The target is S23 ribosomal protein: MAGSYKDLIVWQRAIQMTLAVYKLSAAFPKDETYGLTSQIRRASVSVASNIAEGYGRGSRGEYRQFLGIARGSNCEVQTQLFIARELGYGTPGLQKDADDLSDQVGKMLHALLDKLNRPSTN

The starting antibody Fv, with each chain numbered sequentially: VH: EVQLVQSGAEVKKPGASVKVSCKASGYTFTLFNMHWVRQAPGQGLEWIGYIFTLIGTTTYRRKFQGRVTMTADTSTSTVYMELSSLRSEDTAVYYCARTGTVHIAMAYWGQGTLVTVSS VL: DVQVTQSPSSLSASVGDRVTITCRSSQSIDFLDGFDYLSWYLHKPGKAPQLLIYEASKRASGVPDRFSGSGSGTDFTLTISSLQPEDFATYYCQQYDSFTFTFGQGTKVEIK

Folding the sequences together gives this model.
Amino acid sequence: MAGSYKDLIVWQRAIQMTLAVYKLSAAFPKDETYGLTSQIRRASVSVASNIAEGYGRGSRGEYRQFLGIARGSNCEVQTQLFIARELGYGTPGLQKDADDLSDQVGKMLHALLDKLNRPSTN
Amino acid sequence: EVQLVQSGAEVKKPGASVKVSCKASGYTFTLFNMHWVRQAPGQGLEWIGYIFTLIGTTTYRRKFQGRVTMTADTSTSTVYMELSSLRSEDTAVYYCARTGTVHIAMAYWGQGTLVTVSS
Amino acid sequence: DVQVTQSPSSLSASVGDRVTITCRSSQSIDFLDGFDYLSWYLHKPGKAPQLLIYEASKRASGVPDRFSGSGSGTDFTLTISSLQPEDFATYYCQQYDSFTFTFGQGTKVEIK
């Protein structure tokens, strides 16, 4: 059990965030099916996927690299959640769930990346 | 309103098992992990483990590995903790606790379930 | 298992006193599980624990501002700026690290 990427809390929260995004975006207007709905779902899946891939590669440098990509995708999710909220898409409760989870994922990715130290600037 | 309601007190003999339930309400059950924590008389708080409620995977403190099983029933929004091969040292109040909305600390707690192990 | 040690184990103080409790926690050397969080809880006999501080320094909802947390790395402090009668309790720090959550042994605060 311990030592799988599924044991990482950041991965668990990213998966929970992805499901919150899918639930929220199910209520987006049909005109957005190939627009914001598709974009936000793809970005949210990318967060968890990159965490798992970084873990699976097993080296510190590759883990850091993929966590950086996950952080970027999480910023993309947060931006798209902001757009959806400003357009009035979804319900307030589902908006709050997705916002809160993306916030927590961002904090966790930041903390992990800080602890891993950035090698490229040195 | 987040509520965690636990099953009632249990009295068990050494060697038996106990299964404590924790029914959650007031939030989307699968979006939050559930912890179990205990306190034996005269002792501090002791973390037992947690369950990732969405898919049912678990992480246990090493001390309890092999004796504890946590499960989640998403249809009833209920988490269970089963502790086997009970000893007198397992006498404690057992709490379920949910993570906070924007953090991983244990923000919401059940009322506690006293488990007494005596011969 | 991760080691988390609180100091002191107990203390007695008067209403209005400034109380400081310290927590020393281990750091993970496993880069795969490398973030950590420290939290503080209040626990009274017969009641469920109550979260006071998360992420070392952030107050949980409804927690009075006389409670503050500080510290980083391995050394953390809970401060009660002016002790109130209701603050008689046992206080626990808790660290997340190495896939586990670990409570300190507790600090009992008694009001005299």
């Amino acid at each position: 059990m311990a030592g799988s990427y599924k044991d990482l809390i950041v991965w668990q929260r990213a998966i929970q965030m992805t499901l919150a995004v899918y639930k929220l975006s199910a209520a987006f207007p049909k005109d957005e099916t190939y627009g914001l709905t598709s974009q936000i779902r793809r970005a949210s899946v990318s967060v968890a996927s990159n965490i798992a891939e970084g873990y699976g590669r097993g080296s510190r440098g590759e883990y850091r690299q993929f966590l950086g990509i996950a952080r970027g995708s999480n910023c993309e999710v947060q931006t798209q959640l902001f757009i959806a909220r400003e357009l009035g898409y979804g319900t307030p409760g589902l908006q709050k769930d997705a916002d809160d989870l993306s916030d927590q994922v961002g904090k966790m990715l930041h903390a992990l990346l800080d602890k891993l130290n950035r090698p490229s600037t040195n | 309103e987040v509520q965690l309601v636990q099953s009632g007190a249990e009295v068990k003999k050494p060697g038996a098992s106990v299964k404590v339930s924790c029914k959650a309400s007031g939030y989307t059950f699968t979006l939050f992990n559930m912890h179990w924590v205990r306190q034996a008389p005269g002792q501090g708080l002791e973390w037992i483990g947690y369950i990732f409620t969405l898919i049912g995977t678990t992480t246990y403190r090493r001390k309890f590995q092999g004796r504890v099983t946590m499960t989640a029933d998403t249809s009833t929004s209920t988490v269970y903790m089963e502790l086997s091969s009970l000893r007198s040292e397992d006498t404690a109040v057992y709490y379920c606790a949910r993570t906070g909305t924007v953090h991983i600390a244990m923000a919401y707690w059940g009322q506690g379930t006293l488990v007494t192990v005596s011969s | 298992d991760v080691q988390v040690t609180q100091s002191p184990s107990s203390l007695s103080a008067s209403v209005g006193d400034r109380v400081t409790i310290t927590c020393r926690s281990s750091q993970s050397i496993d880069f795969l599980d490398g973030f950590d969080y420290l939290s503080w809880y209040l626990h009274k006999p017969g009641k469920a624990p109550q979260l006071l501080i998360y992420e070392a320094s952030k107050r949980a909802s409804g927690v009075p501002d006389r409670f503050s947390g500080s510290g980083s790395g391995t050394d953390f402090t809970l401060t009660i700026s002016s002790l109130q009668p209701e603050d008689f309790a046992t206080y626990y720090c808790q660290q997340y690290d190495s896939f586990t959550f670990t409570f300190g042994q507790g600090t009992k605060v008694e009001i005299k």

All structures and binding outcomes here are a model's in silico predictions about the interface, not measurements.

## Candidate 1

Heavy T58 only grazes target D7, so what does heavy T58E do? Predicted affinity is far lower than for the starting design, which remains the reference, the best design so far. The glutamate finds no stable partner, and light F31 and F35 lose target S59 and L112, respectively. Repulsion from target D7 may contribute.

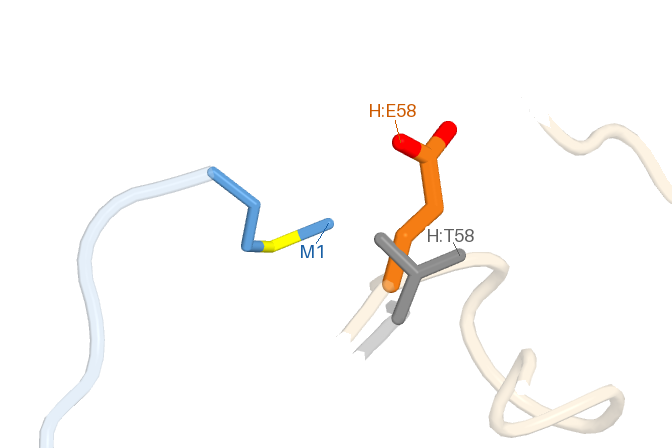
Heavy T58E near target M1, with the old side chain gray, the new one orange and the target blue. Dashes in these pictures mark polar contacts in a single prediction; the text goes by what most predictions agree on, which may be fewer bonds.

## Candidate 2

Light F35 rests on target M108, A111 and L112, light Y37 has no stable partner, and light F99 meets target D7 and L8. How does light F35W/Y37F/F99M fare? It underperforms badly in silico. Light W35 loses the hydrophobic patch, light F37 skims target A111, and light M99 keeps only target L8. The tryptophan may be too bulky, though its effect is not isolated.

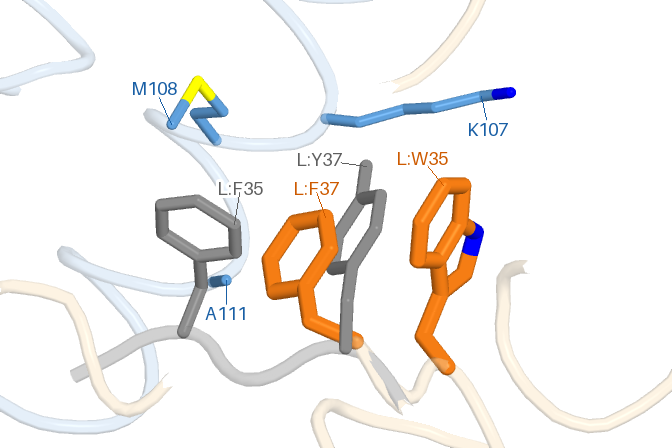
Light F35W/Y37F by target K107, M108 and A111, with the old binder overlaid on the new pose.

## Candidate 3

What follows from heavy V102P, which replaces a valine lying against target D100? The predicted effect is strongly negative. Proline only brushes target D100, D103 and Q104, and light F31 loses target S59 and R60. Its rigid ring plausibly distorts CDR-H3.

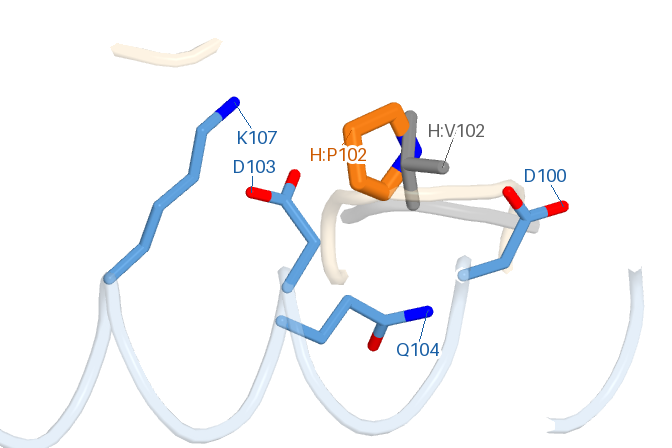
Heavy V102P beside target D100, D103, Q104 and K107.

## Candidate 4

Heavy Y50 touches target I9 and hydrogen-bonds to Q12, heavy V102 meets target D100, and light F31 covers target G58 to R60, Y63 and L116. What comes of heavy Y50L/V102Y with light F31I? This is a much poorer predicted binder. Heavy Y102 hydrogen-bonds to target K96 and D100, but heavy L50 loses the bond to target Q12, and light I31 retains only target R60 and L116. The losses apparently outweigh the gains.

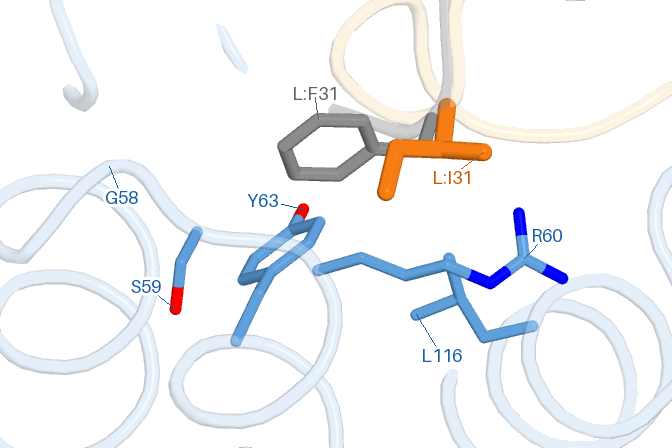
Light F31I with target G58, S59, R60, Y63 and L116.

## Candidate 5

Heavy T57 skims target K6, while light L32 lies against target Y55 and Y63. How does heavy T57R with light L32W compare? It outperforms the reference in silico and takes its place. The arginine leans on target K6 and forms a salt bridge with D7. The tryptophan keeps the leucine's contacts and adds target M1 and G58. Charge pairing, broader packing or both could be responsible.

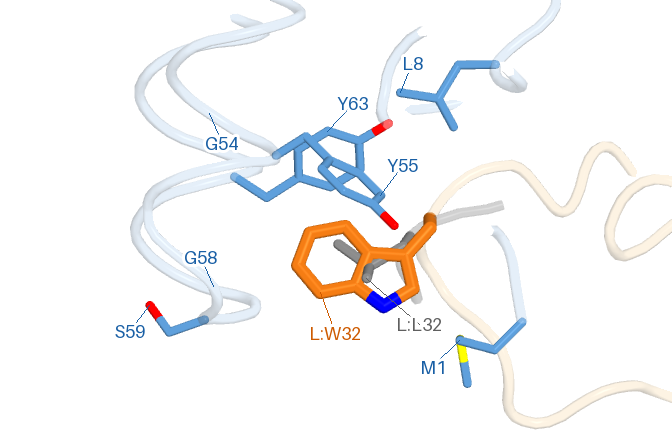
Light L32W among target M1, Y55, G58 and Y63.

## Candidate 6

Heavy G100 just reaches target Q104, so what happens with heavy G100S? Predicted affinity is higher, making this the reference. The serine makes a backbone hydrogen bond with target R13, and neighbouring heavy T101 gains a hydrogen bond to target D100 and contact with L101, although CDR-H1 loses some contacts. Replacing a flexible glycine may steady CDR-H3.

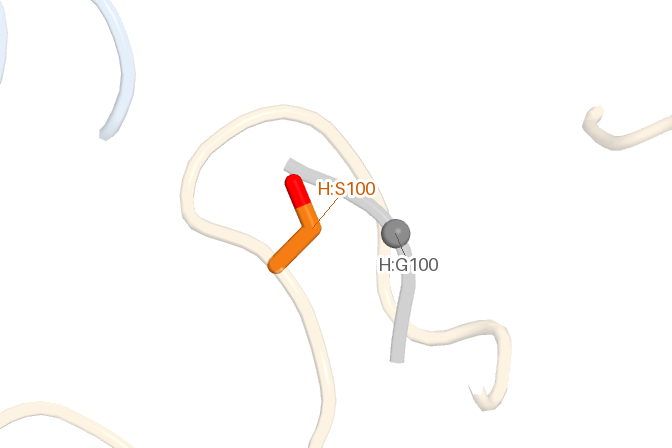
Heavy G100S, with no target residue near enough to draw.

## Candidate 7

What does heavy T99D do where the threonine lightly touches target R13? Predicted affinity is essentially unchanged, and the reference stands. The aspartate forms a salt bridge with target R13, but heavy T101 lets go of target D100, perhaps cancelling the benefit.

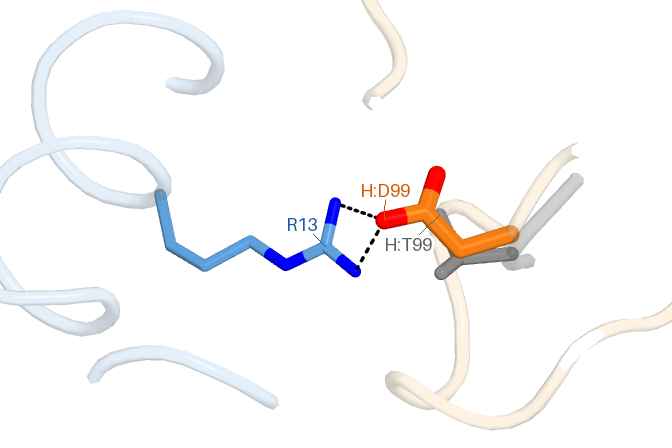
Heavy T99D next to target R13.

## Candidate 8

Light I29 and D30 have no lasting contacts, while light W32 sits against target Y55, G58 and Y63. How does light I29V/D30Q/W32L perform? The predicted effect is large and negative. Light V29 and Q30 remain unengaged, and light L32 moves to target H110, A111 and D114. Leucine occupies the original patch in the starting design, so the combined substitutions probably rearrange the loop.

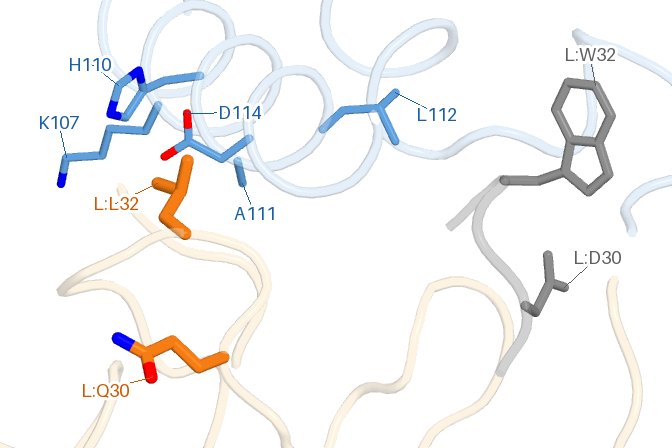
Light D30Q/W32L by target H110, A111 and D114, with the old binder overlaid on the new pose.

## Candidate 9

Heavy H103 makes a backbone hydrogen bond with target Q104, and light F31 contacts target S59, R60, Y63 and L116. What results from heavy H103S with light F31Y? The candidate roughly ties in silico and is not kept. The serine only grazes target R13 and Q104, while the tyrosine holds the same patch except S59. Preserving the ring probably preserves most of the packing.

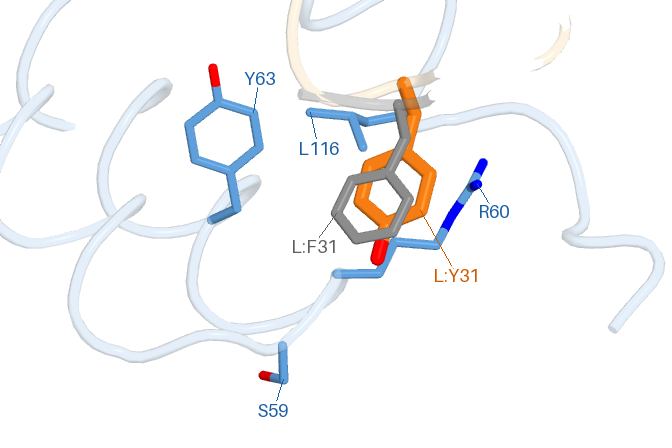
Light F31Y against target S59, R60, Y63 and L116.

## Candidate 10

What about light F31W alone, on that same target patch? The predicted effect is neutral, so phenylalanine stays. Tryptophan touches the same residues, suggesting that a larger ring fits but finds nothing more to grip.

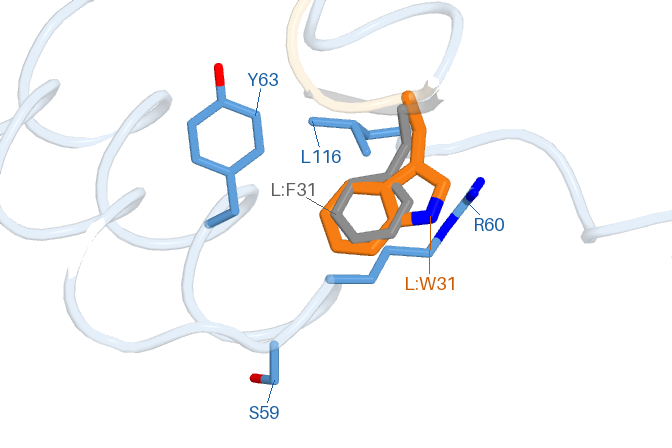
Light F31W against target S59, R60, Y63 and L116.

## Candidate 11

Heavy F52 covers target W11, Q12, I15 and Q16, heavy L54 meets target L19, and heavy T101 engages target D100 and L101. Where does heavy F52T/L54F/T101Y lead? Predicted affinity is much lower. The pose shifts, placing heavy T52 on target D7 and Q12, heavy F54 on target Q12, I15 and Q16, and heavy Y101 on target K107 and M108. Heavy N33 loses its hydrogen bonds. Redistributing bulk seems to disturb the fit.

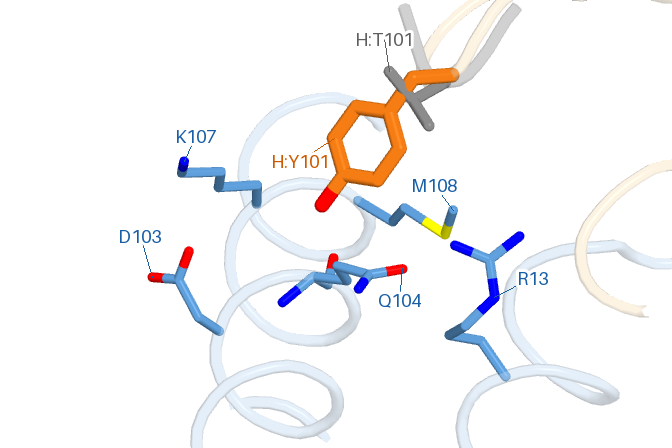
Heavy T101Y near target Q104, K107 and M108, with the old binder overlaid on the new pose.

## Candidate 12

Heavy T99 brushes target R13, heavy H103 has its backbone bond with target Q104, and light G34 skims target L112 and K115. What does heavy T99D/H103S with light G34A yield? It is a better predicted binder and becomes the reference. Target R13 gains a salt bridge with heavy D99 and a backbone hydrogen bond with heavy S103. Light A34 rests on target K115, and heavy S100, T101 and I104 add backbone bonds with target Q104.

Neither heavy substitution brings a gain in candidates 7 and 9, so the alanine or the combination may be what matters.

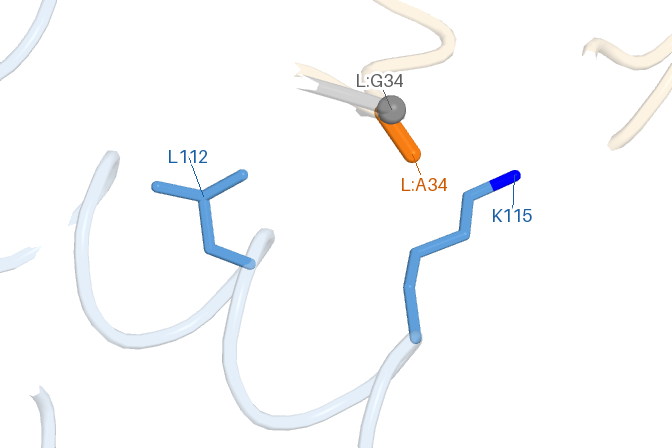
Light G34A beside target L112 and K115.

## Candidate 13

Heavy S100 has backbone bonds with target R13 and Q104. Light F31 contacts target R60, Y63 and L116, and light F99 covers target M1, A2, D7 and L8. How does heavy S100G with light F31L/F99L compare? It underperforms in silico and is dropped. The glycine loses target R13, light L31 keeps only target R60, and light L99 loses target L8. A looser loop and smaller side chains could each contribute.

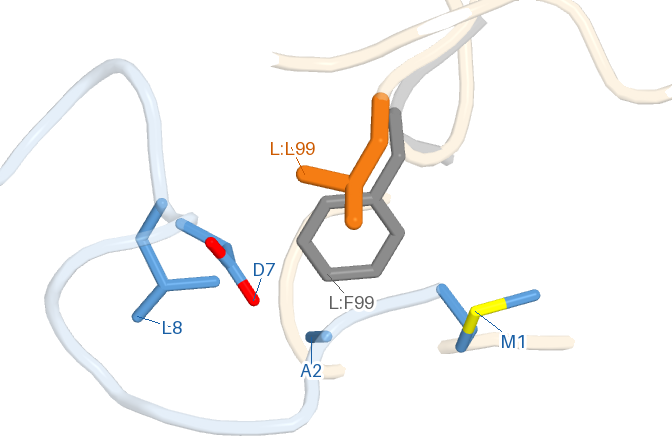
Light F99L with target M1, A2, D7 and L8.

## Candidate 14

Heavy D99 pairs with target R13, light F31 lies on target R60, Y63 and L116, and light A34 meets target K115. What is the effect of heavy D99G with light F31D/A34G? Predicted affinity falls sharply. The salt bridge to target R13 disappears, and light G34 scarcely reaches the target. Light D31 pairs with target R60, which apparently cannot repay these losses and the missing aromatic packing.

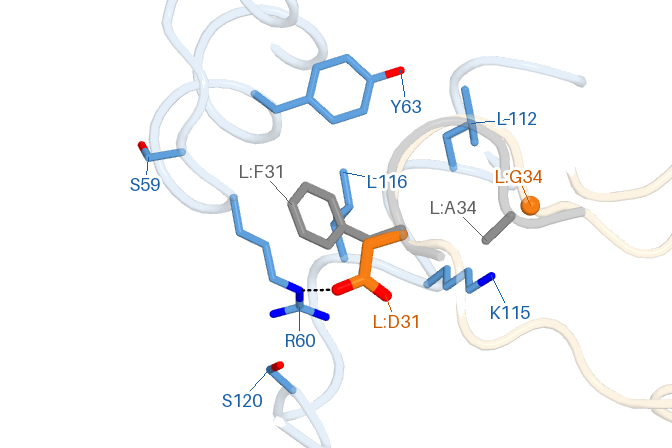
Light F31D/A34G among target R60, Y63, L112, K115 and L116.

## Candidate 15

Heavy S103 has a backbone bond with target R13, light A34 touches target K115, and light F99 covers the target's N-terminal residues. How does heavy S103Q with light A34Q/F99M do? It is a far poorer predicted binder. Heavy Q103 and S100 both lose their bonds with target R13, light Q34 trades packing for a backbone bond with target K115, and light M99 loses target M1. The longer glutamine may disrupt the CDR-H3 network.

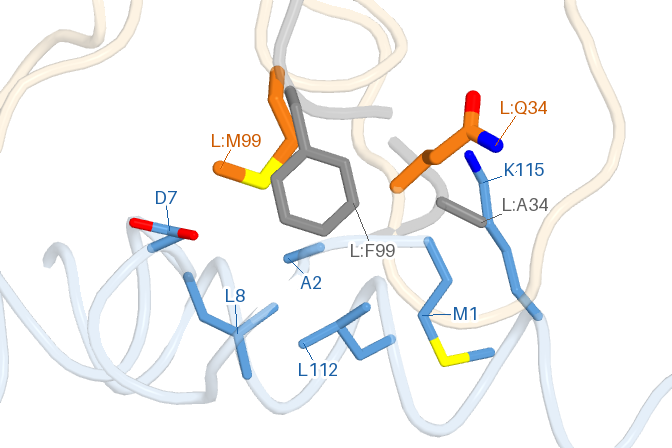
Light A34Q/F99M with target M1, A2, D7, L8, L112 and K115.

## Candidate 16

Heavy F32 grazes target Q16, heavy N33 hydrogen-bonds to target Q12 and Q16, and heavy F52 lies along the same helix. What happens with heavy F32N/N33D/F52I? The predicted effect is severely negative. No reliable pose emerges, so contacts cannot explain the result or single out a substitution.

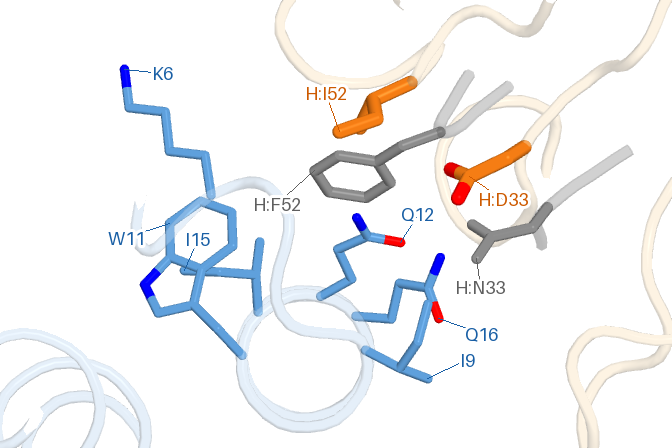
Heavy N33D/F52I near target W11, Q12, I15 and Q16.

## Candidate 17

Light I29 makes marginal contact with target N122, so what does light I29N do? Predicted affinity stays about level, and the reference is retained. The asparagine has no stable partner, suggesting that this position contributes little directly.

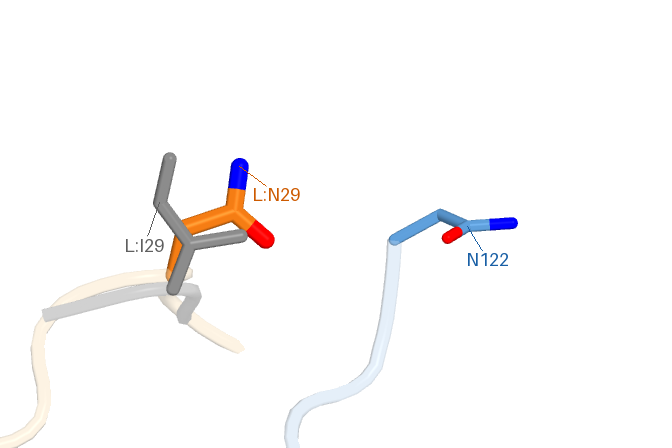
Light I29N near target N122.

## What the predictions favor

The best design overall is candidate 12: VH: EVQLVQSGAEVKKPGASVKVSCKASGYTFTLFNMHWVRQAPGQGLEWIGYIFTLIGRTTYRRKFQGRVTMTADTSTSTVYMELSSLRSEDTAVYYCARDSTVSIAMAYWGQGTLVTVSS VL: DVQVTQSPSSLSASVGDRVTITCRSSQSIDFWDAFDYLSWYLHKPGKAPQLLIYEASKRASGVPDRFSGSGSGTDFTLTISSLQPEDFATYYCQQYDSFTFTFGQGTKVEIK

It carries heavy T57R/T99D/G100S/H103S and light L32W/G34A. Its interface is modelled with confidence, and it far outperforms the starting design in silico.

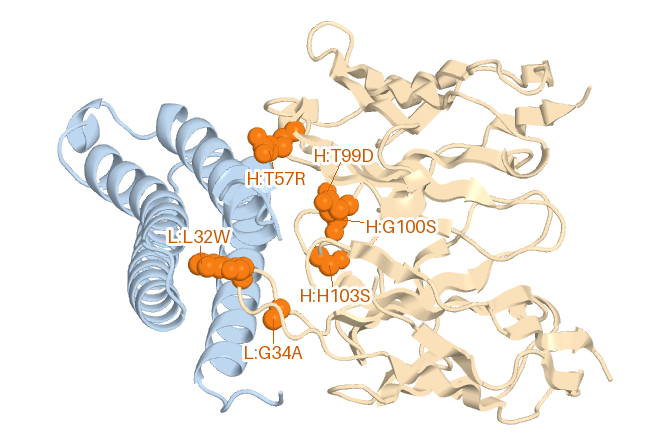
The final complex, with the target pale blue, the binder pale orange and the substituted side chains as orange spheres.

On the heavy chain, the predictions favor hydrogen-bonding N33 and Y50 and hydrophobic F52 and L54 along the target helix from W11 to L19. They also favor complementary charges, heavy R57 by target D7 and heavy D99 by target R13, although each gain comes with other substitutions. Small polar residues at heavy 100, 101 and 103 suit the hydrogen-bond network around target R13, D100 and Q104. Only heavy G100S shows a benefit on its own.

On the light chain, the predictions favor aromatic packing: light F31, or another aromatic, on target R60, Y63 and L116; light W32 on target Y55 and Y63; light F35 on target M108, A111 and L112; and light F99 at the target's N-terminus. A compact alanine at light 34 suits target K115.

The predictions argue most directly against glutamate at heavy 58 and proline at heavy 102. Combined substitutions also caution against replacing the interface aromatics with non-aromatic residues, even when a new salt bridge or hydrogen bond appears in exchange.